How do you grip a protein surface made mostly of loops? The site on this bacterial esterase mixes aromatic rings and a proline with histidines, charged side chains and exposed backbone. A binder has to cover the greasy parts without stranding the polar groups beside them, since any hydrogen bond to water that is lost on binding costs energy unless something replaces it.

The target esterase: MRYHRLVSTLPKIIFLHGNSGEGVGHYWFPYAAREFQKLGLEVVAKDFPDAHLARKSIWLPFLEQECGADENSILIGHSSGAIAAMRFAEQQEIFGSVLVGAYYTDTGVENERLSGYFDDPWDWKAIKENQRWIIQFASTDDPFFSIEEPRLVAKNLSADYHEYTNRGHFFEKEFPELVKAVKQKVSAA

The starting binder, a helical miniprotein of 66 residues: MLTEAEADEALREIYRLAREFKGGKDLDEIERELEEALEEVEDDSDLRIAAKFLLRIVRQAKEREQ

This is the structural model for those sequences.
Amino acid sequence: MRYHRLVSTLPKIIFLHGNSGEGVGHYWFPYAAREFQKLGLEVVAKDFPDAHLARKSIWLPFLEQECGADENSILIGHSSGAIAAMRFAEQQEIFGSVLVGAYYTDTGVENERLSGYFDDPWDWKAIKENQRWIIQFASTDDPFFSIEEPRLVAKNLSADYHEYTNRGHFFEKEFPELVKAVKQKVSAA
Amino acid sequence: MLTEAEADEALREIYRLAREFKGGKDLDEIERELEEALEEVEDDSDLRIAAKFLLRIVRQAKEREQ
């Protein structure tokens, strides 16, 4: 009699960077890529086009068509990249997501207003139901928006929410807490 | 050429300027200090991008100010 074993394909990590002309070579993304690869996870670390606006009409197709985002994908988004991850999960199933420095309004910033991410109401229920879990990191000293923005996101998504007082906008080069949290979710699956 | 200590100090300065912006301080002074910070961090791509990001939103706020 053969023992029944749950064998699952490990999920794929996909990075979504911010909208200030950066890419996946900045901040903690290289650190996270190395740590996830040590864990045997495939990492898709591609620089997105339109990196100064990160327009929804460009990023969502790129995420699906070029990064291969699907139901076995973990989307890890920083700032506007977290917003793109939420809009993608609104319409498509994914494995899970990590939202770092998330907000849900244009924050009174013209480039955000023009990005297309804030033209429609948020379907929080769809975002939540289209994935297994949502991890969220925020810091009360983030200078770019009110802490009430990520708190509202976390409440509506029932996110696994981690709030700091001293991490700013998460521009540091290392993020061991993020890797640990993802590892725990993947190990539990 | 920034040391680790200098890079840490520059990041704290960028965050300080961001908090002053959020607190509604003098936008002309914040812009000037950000332009100085940008020159100091030009060889650190992370810090350069962070400074440029804040500088962009400060300049947009100045355009909307009455």

All structures and binding effects here come from computer predictions, and none has been measured. The binder meets the target with its first and third helices. In each round, a script makes one or two swaps in the parent, meaning the best design so far.

Does S45Y/D46I reduce the binder's affinity for the target? Yes, predicted affinity falls sharply, and no reliable binding arrangement emerges. On the binder's third helix, Ser45 only grazes the target's His26, but Asp46 lies against His26 and Tyr27, hydrogen-bonds to the Tyr27 backbone and forms a salt bridge with Lys173. Isoleucine can supply neither polar interaction, which makes it the likelier culprit, though the bulky tyrosine could also be to blame.

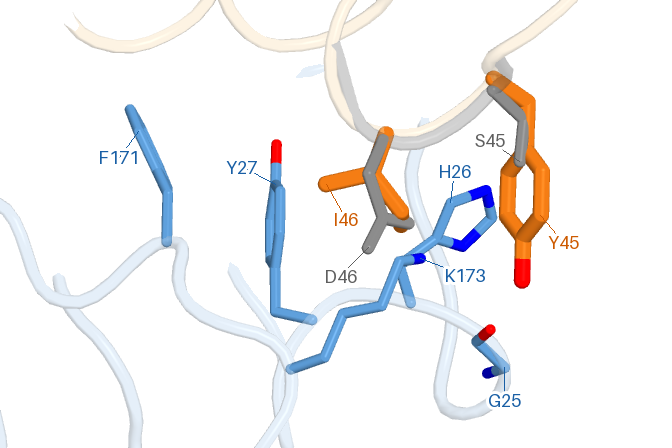
S45Y/D46I laid onto the parent's pose near the target's His26, Tyr27 and Lys173, with old side chains gray, new ones orange and target residues blue. In every panel, a dashed line is a polar contact in that particular model; a bond that most other predictions lack is treated as absent in the text.

What's the call on F53N: keep, cut or indifferent? Cut; predicted binding is far worse. The binder's Phe53, midway along the third helix, rests on the target's Ser20 and Phe144. With asparagine there, the complex cannot be modelled with confidence. A small amide probably fills too little of the space the ring occupied.

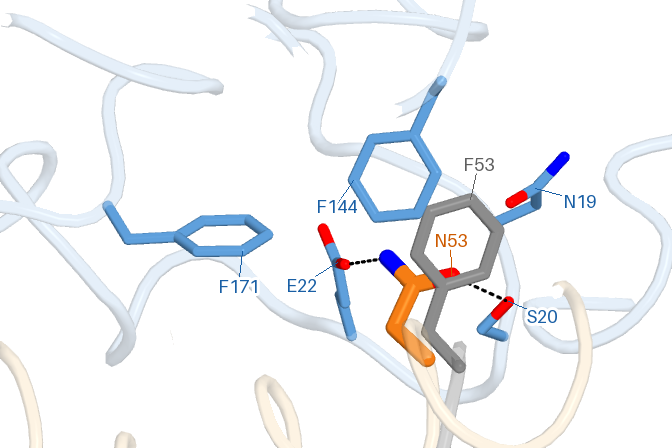
F53N beside the target's Asn19, Ser20 and Phe144.

Suppose A50R is introduced. What happens to binding? It is predicted to weaken greatly, with no dependable pose. The binder's Ala50 tucks its methyl group against the target's Phe171. Arginine is long and charged, and likely finds neither enough room nor enough water beside that ring.

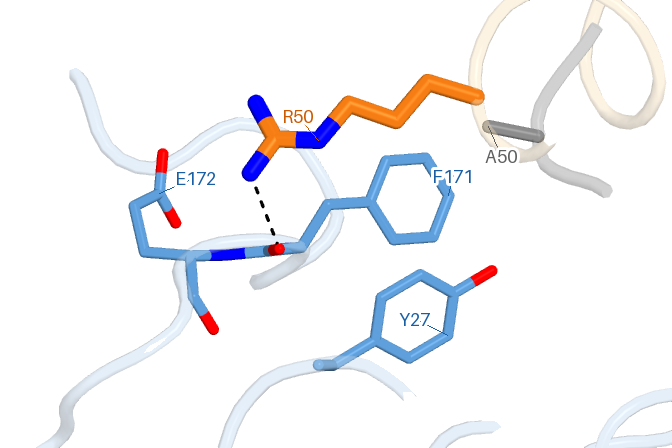
A50R near the target's Tyr27, Phe171 and Glu172.

Does F53H lower affinity? No, predicted affinity rises, and this design becomes the parent. The binder's His53 gives up phenylalanine's contact with the target's Phe144, but stays on Ser20, leans on Asn19 and hydrogen-bonds to the Asn19 backbone. The first helix adjusts too, bringing the binder's Ala18 onto Phe144 and Arg19 onto Pro143, while Lys22 bonds to the target's Thr107 backbone. Since asparagine fails here, polarity alone seems insufficient. Histidine may work because it offers both a flat ring and hydrogen bonding.

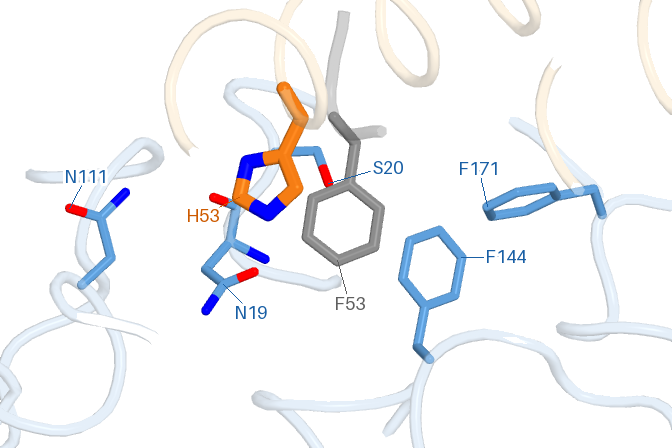
F53H among the target's Asn19, Ser20 and Phe144.

Keep, cut or indifferent on I49T? Cut; modelled binding is much weaker. In the third helix, Ile49 spans the target's Ser20, Glu22 and His26. Threonine retains the last two and even hydrogen-bonds to His26, but no longer reaches Ser20, and the binder's Ala18 and Arg19 slip off Phe144 and Pro143. The new bond apparently cannot pay for the lost packing.

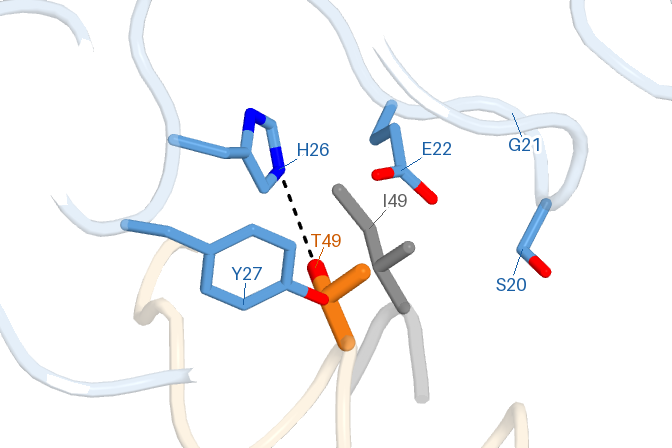
I49T against the target's Ser20, Glu22 and His26.

What if the binder carries A18L/R56E? Binding is expected to drop steeply, and no convincing complex forms in the model. In the parent, Ala18 sits against the target's Pro143 and Phe144, while Arg56, on the third helix, rests on His52. Branched leucine might crowd the first spot, or the shorter, oppositely charged glutamate might spoil the second. This round cannot separate the two.

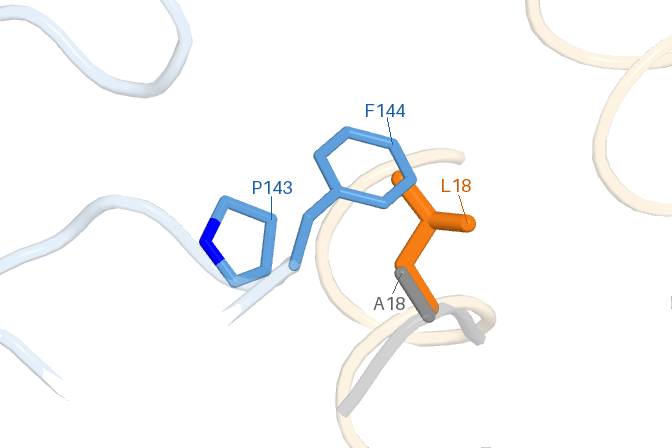
A18L laid onto the parent's pose beside the target's Pro143 and Phe144.

Does S45N cost any affinity? No, predicted affinity holds about steady, and the parent stays as it is. Asparagine at binder position 45 merely brushes the target's His26, just as serine does. This edge of the interface seems to accept either small polar side chain.

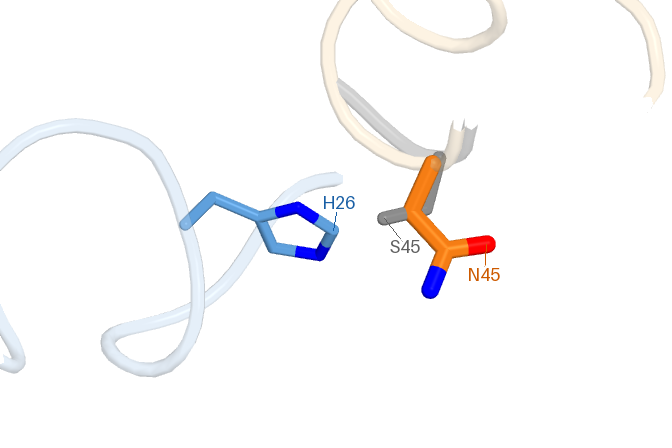
S45N next to the target's His26.

What's the verdict on Y15L/I49F? Cut; computed binding worsens greatly. The first helix's Tyr15 covers the target's Pro143, Gly168, His169 and Phe171 and hydrogen-bonds to the His169 backbone. Leucine keeps only the Phe171 contact. Meanwhile, phenylalanine at binder position 49 stays on Glu22 and His26 but trades Ser20 for Gly21. Losing the tyrosine's broad footprint is a plausible cause, though either swap could contribute.

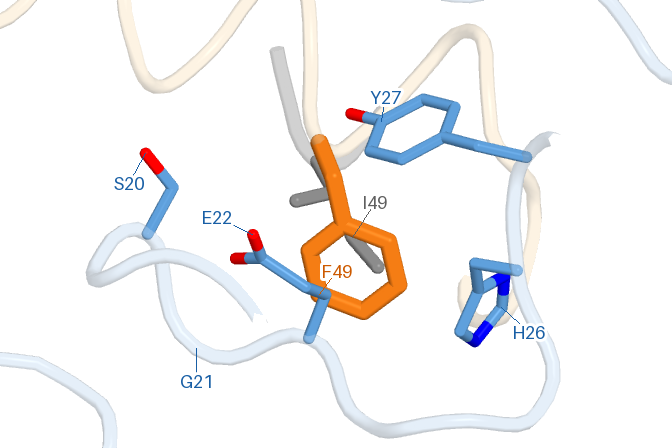
I49F near the target's Ser20, Gly21, Glu22 and His26.

Suppose we introduce L11E. How does binding respond? It is predicted to become far weaker, leaving no trustworthy pose. Leu11, on the binder's first helix, presses against the target's Phe171. Glutamate would put a water-loving carboxylate against that greasy ring, probably at a high price.

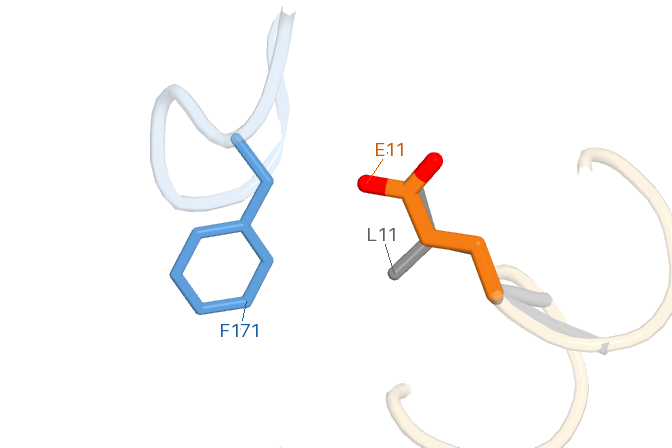
L11E laid onto the parent's pose by the target's Phe171.

Does L11M reduce affinity? Yes, predicted affinity drops a long way. Methionine still touches the target's Phe171, but the binder's Ala18, Arg19 and Lys22 lose their respective holds on Phe144, Pro143 and Thr107, while some new contacts form elsewhere. Being hydrophobic does not appear to be enough at position 11. Leucine's branched shape may help seat the whole helix.

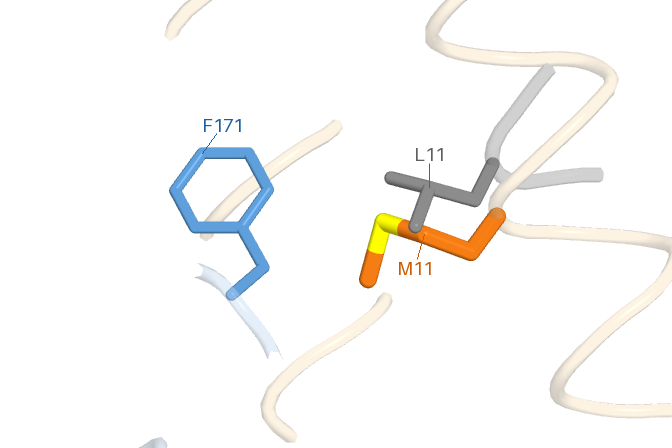
L11M against the target's Phe171.

Should Y15N be kept, cut or shrugged off? Cut; binding is much poorer in the model. Asparagine hardly reaches the target's Gly168, His169 and Phe171, and both the Pro143 contact and the hydrogen bond to the His169 backbone disappear. The binder shifts into a different pose. This single swap suggests that tyrosine's large ring and long reach anchor the first helix.

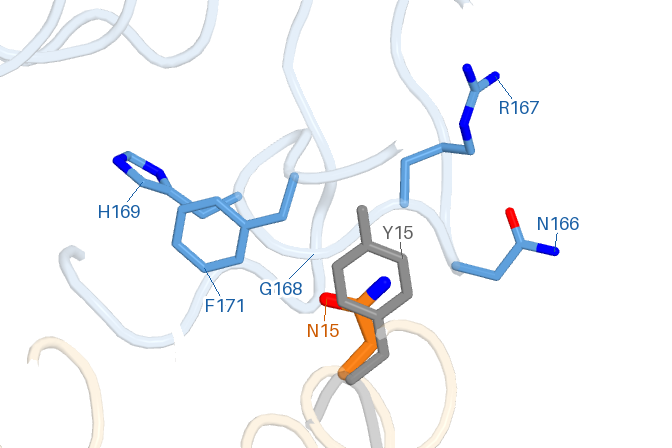
Y15N near the target's Gly168, His169 and Phe171, with the old binder laid onto the new pose.

What happens if Q60N goes in? Binding is expected to weaken severely. Toward the end of the third helix, the binder's Gln60 hydrogen-bonds to the target's Asn111. Asparagine carries the same amide on a chain one carbon shorter, loses that bond and only skims Val109. Reach probably matters, although the first helix also loses its holds through Ala18, Arg19 and Lys22, so the bond may not be the whole explanation.

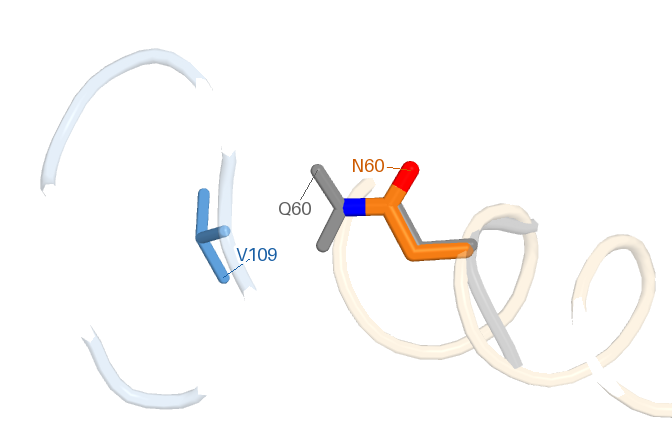
Q60N near the target's Val109, with the old binder laid onto the new pose.

Does A10K weaken affinity? Yes, predicted affinity decreases. Neither alanine nor lysine at this first-helix position makes lasting contact with the target. A hydrogen bond from the backbone of the binder's Asp46 to the target's Tyr27 disappears, but the contacts do not explain how a swap over here causes that.

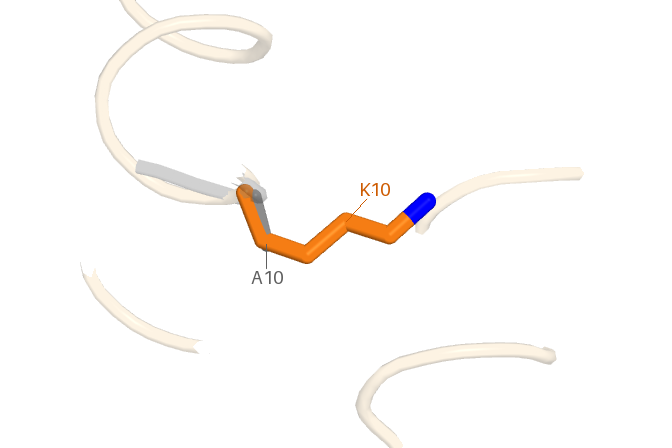
A10K with the old binder laid onto the new pose and no target residue close enough to draw.

Keep, cut or indifferent for D46S? Cut; predicted binding suffers badly. Serine still sits against the target's His26 and Tyr27 and bonds to the Tyr27 backbone. However, it lacks aspartate's salt bridge to Lys173 and hydrogen bond to His26, and the binder's Tyr15 rearranges its contacts too. Together with the earlier isoleucine variant, this points to a need for the carboxylate.

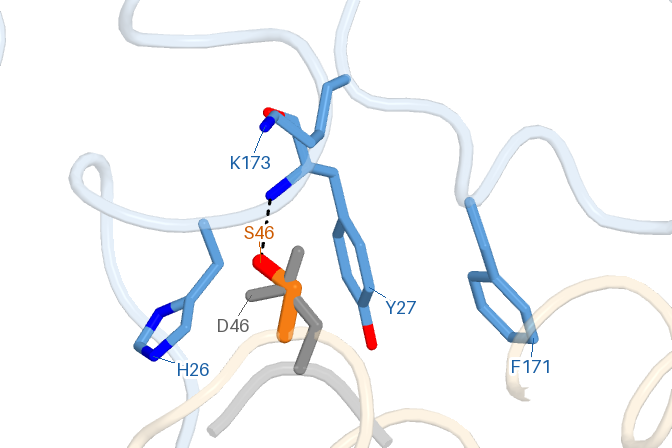
D46S among the target's His26, Tyr27 and Lys173.

Suppose the swap is R56S. Where does binding go? Down, according to the prediction. The binder's Arg56 lies against the target's His52, whereas serine makes no sustained contact, and the bond between the binder's Asp46 and the target's His26 is among the losses elsewhere. Arginine's length likely helps here, so its removal may also have hurt in A18L/R56E.

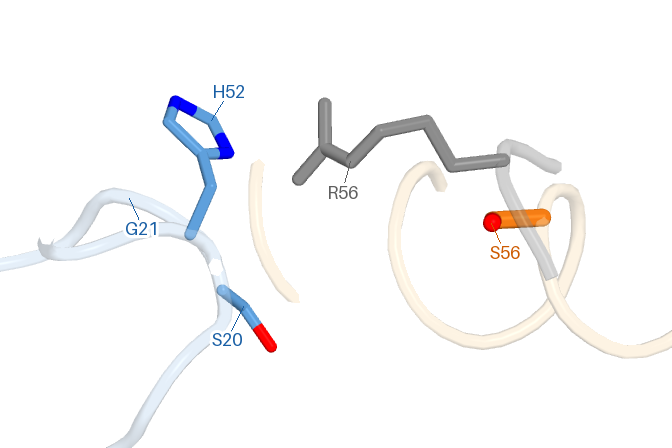
R56S near the target's Ser20, Gly21 and His52.

Does Y15K/Q60W reduce affinity? Yes, predicted affinity plunges, and the model settles on no credible pose. Lysine removes the binder ring that covers the target's Pro143, Gly168, His169 and Phe171, while tryptophan replaces the amide that bonds to Asn111 with a bulky ring system. Both positions have already proved sensitive to single swaps, so either could be responsible.

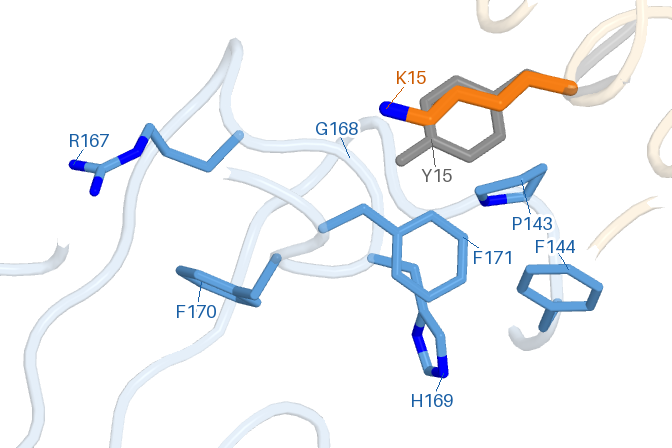
Y15K laid onto the parent's pose near the target's Pro143, Gly168, His169 and Phe171.

What's the call on A18M/A50V? Keep; predicted binding improves greatly, making this the new parent. The binder's Met18 covers the target's Pro143 and Phe144 with a longer side chain than alanine's, while Val50 keeps Phe171 and adds Tyr27. The binder's Lys22 and Leu54 also settle onto Phe144, although the Asp46 backbone loses its bond to Tyr27. Modest nonpolar growth probably fills spare room, with flexible methionine perhaps fitting where leucine may not, and valine avoiding arginine's length and charge. Neither swap is tested alone, so the credit belongs to the pair.

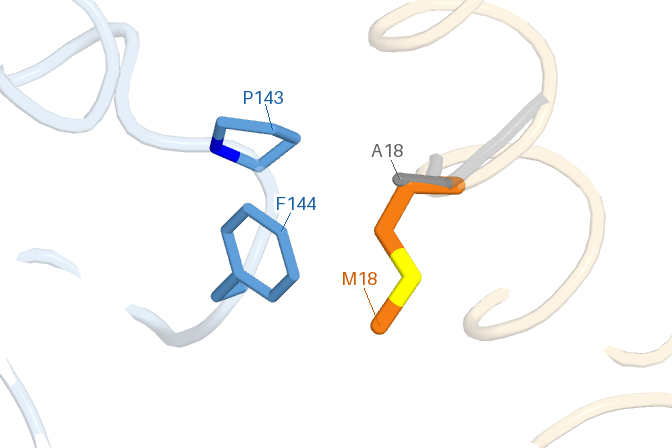
A18M against the target's Pro143 and Phe144.

That design is the best overall. It carries A18M/A50V/F53H, has a confidently modelled interface and is predicted to bind far better than the starting binder.

Its sequence: MLTEAEADEALREIYRLMREFKGGKDLDEIERELEEALEEVEDDSDLRIVAKHLLRIVRQAKEREQ

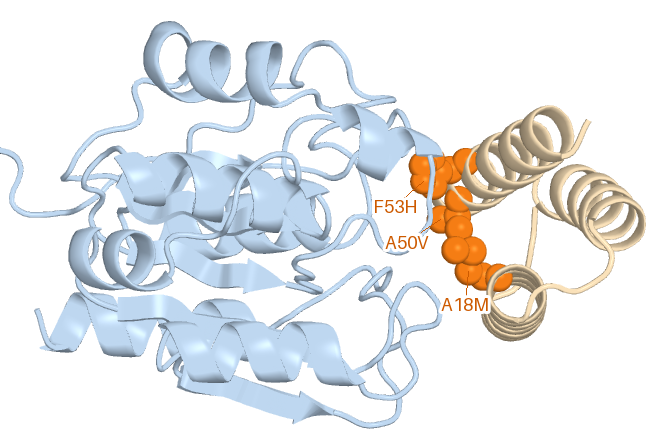
The final complex, with the target pale blue, the binder pale orange and the side chains that differ from the start shown as orange spheres.

So what does this esterase want from a binder? The predictions favor closely fitted nonpolar cover for two patches. Around the target's Phe171, that means leucine at binder position 11, valine at 50 and a tyrosine at 15 that also bonds to the His169 backbone. Over Pro143 and Phe144, it means methionine at 18, as tested alongside Val50, with Leu54 adding to the cover on Phe144.

Along the more polar stretch, the predictions favor aspartate at binder position 46 for the target's His26 and Lys173, isoleucine at 49 to span Ser20 to His26, and histidine at 53 against Asn19 and Ser20, though its backbone bond to Asn19 does not persist in the final model. Arg56 and Gln60 fare better than their shorter replacements, while position 45 takes serine or asparagine about equally.

The same predictions argue against placing charge on Phe171, shrinking side chains that carry the interface, or trading packing for a hydrogen bond. They also warn against assuming a swap is harmless because it is conservative, like L11M, or away from the target, like A10K.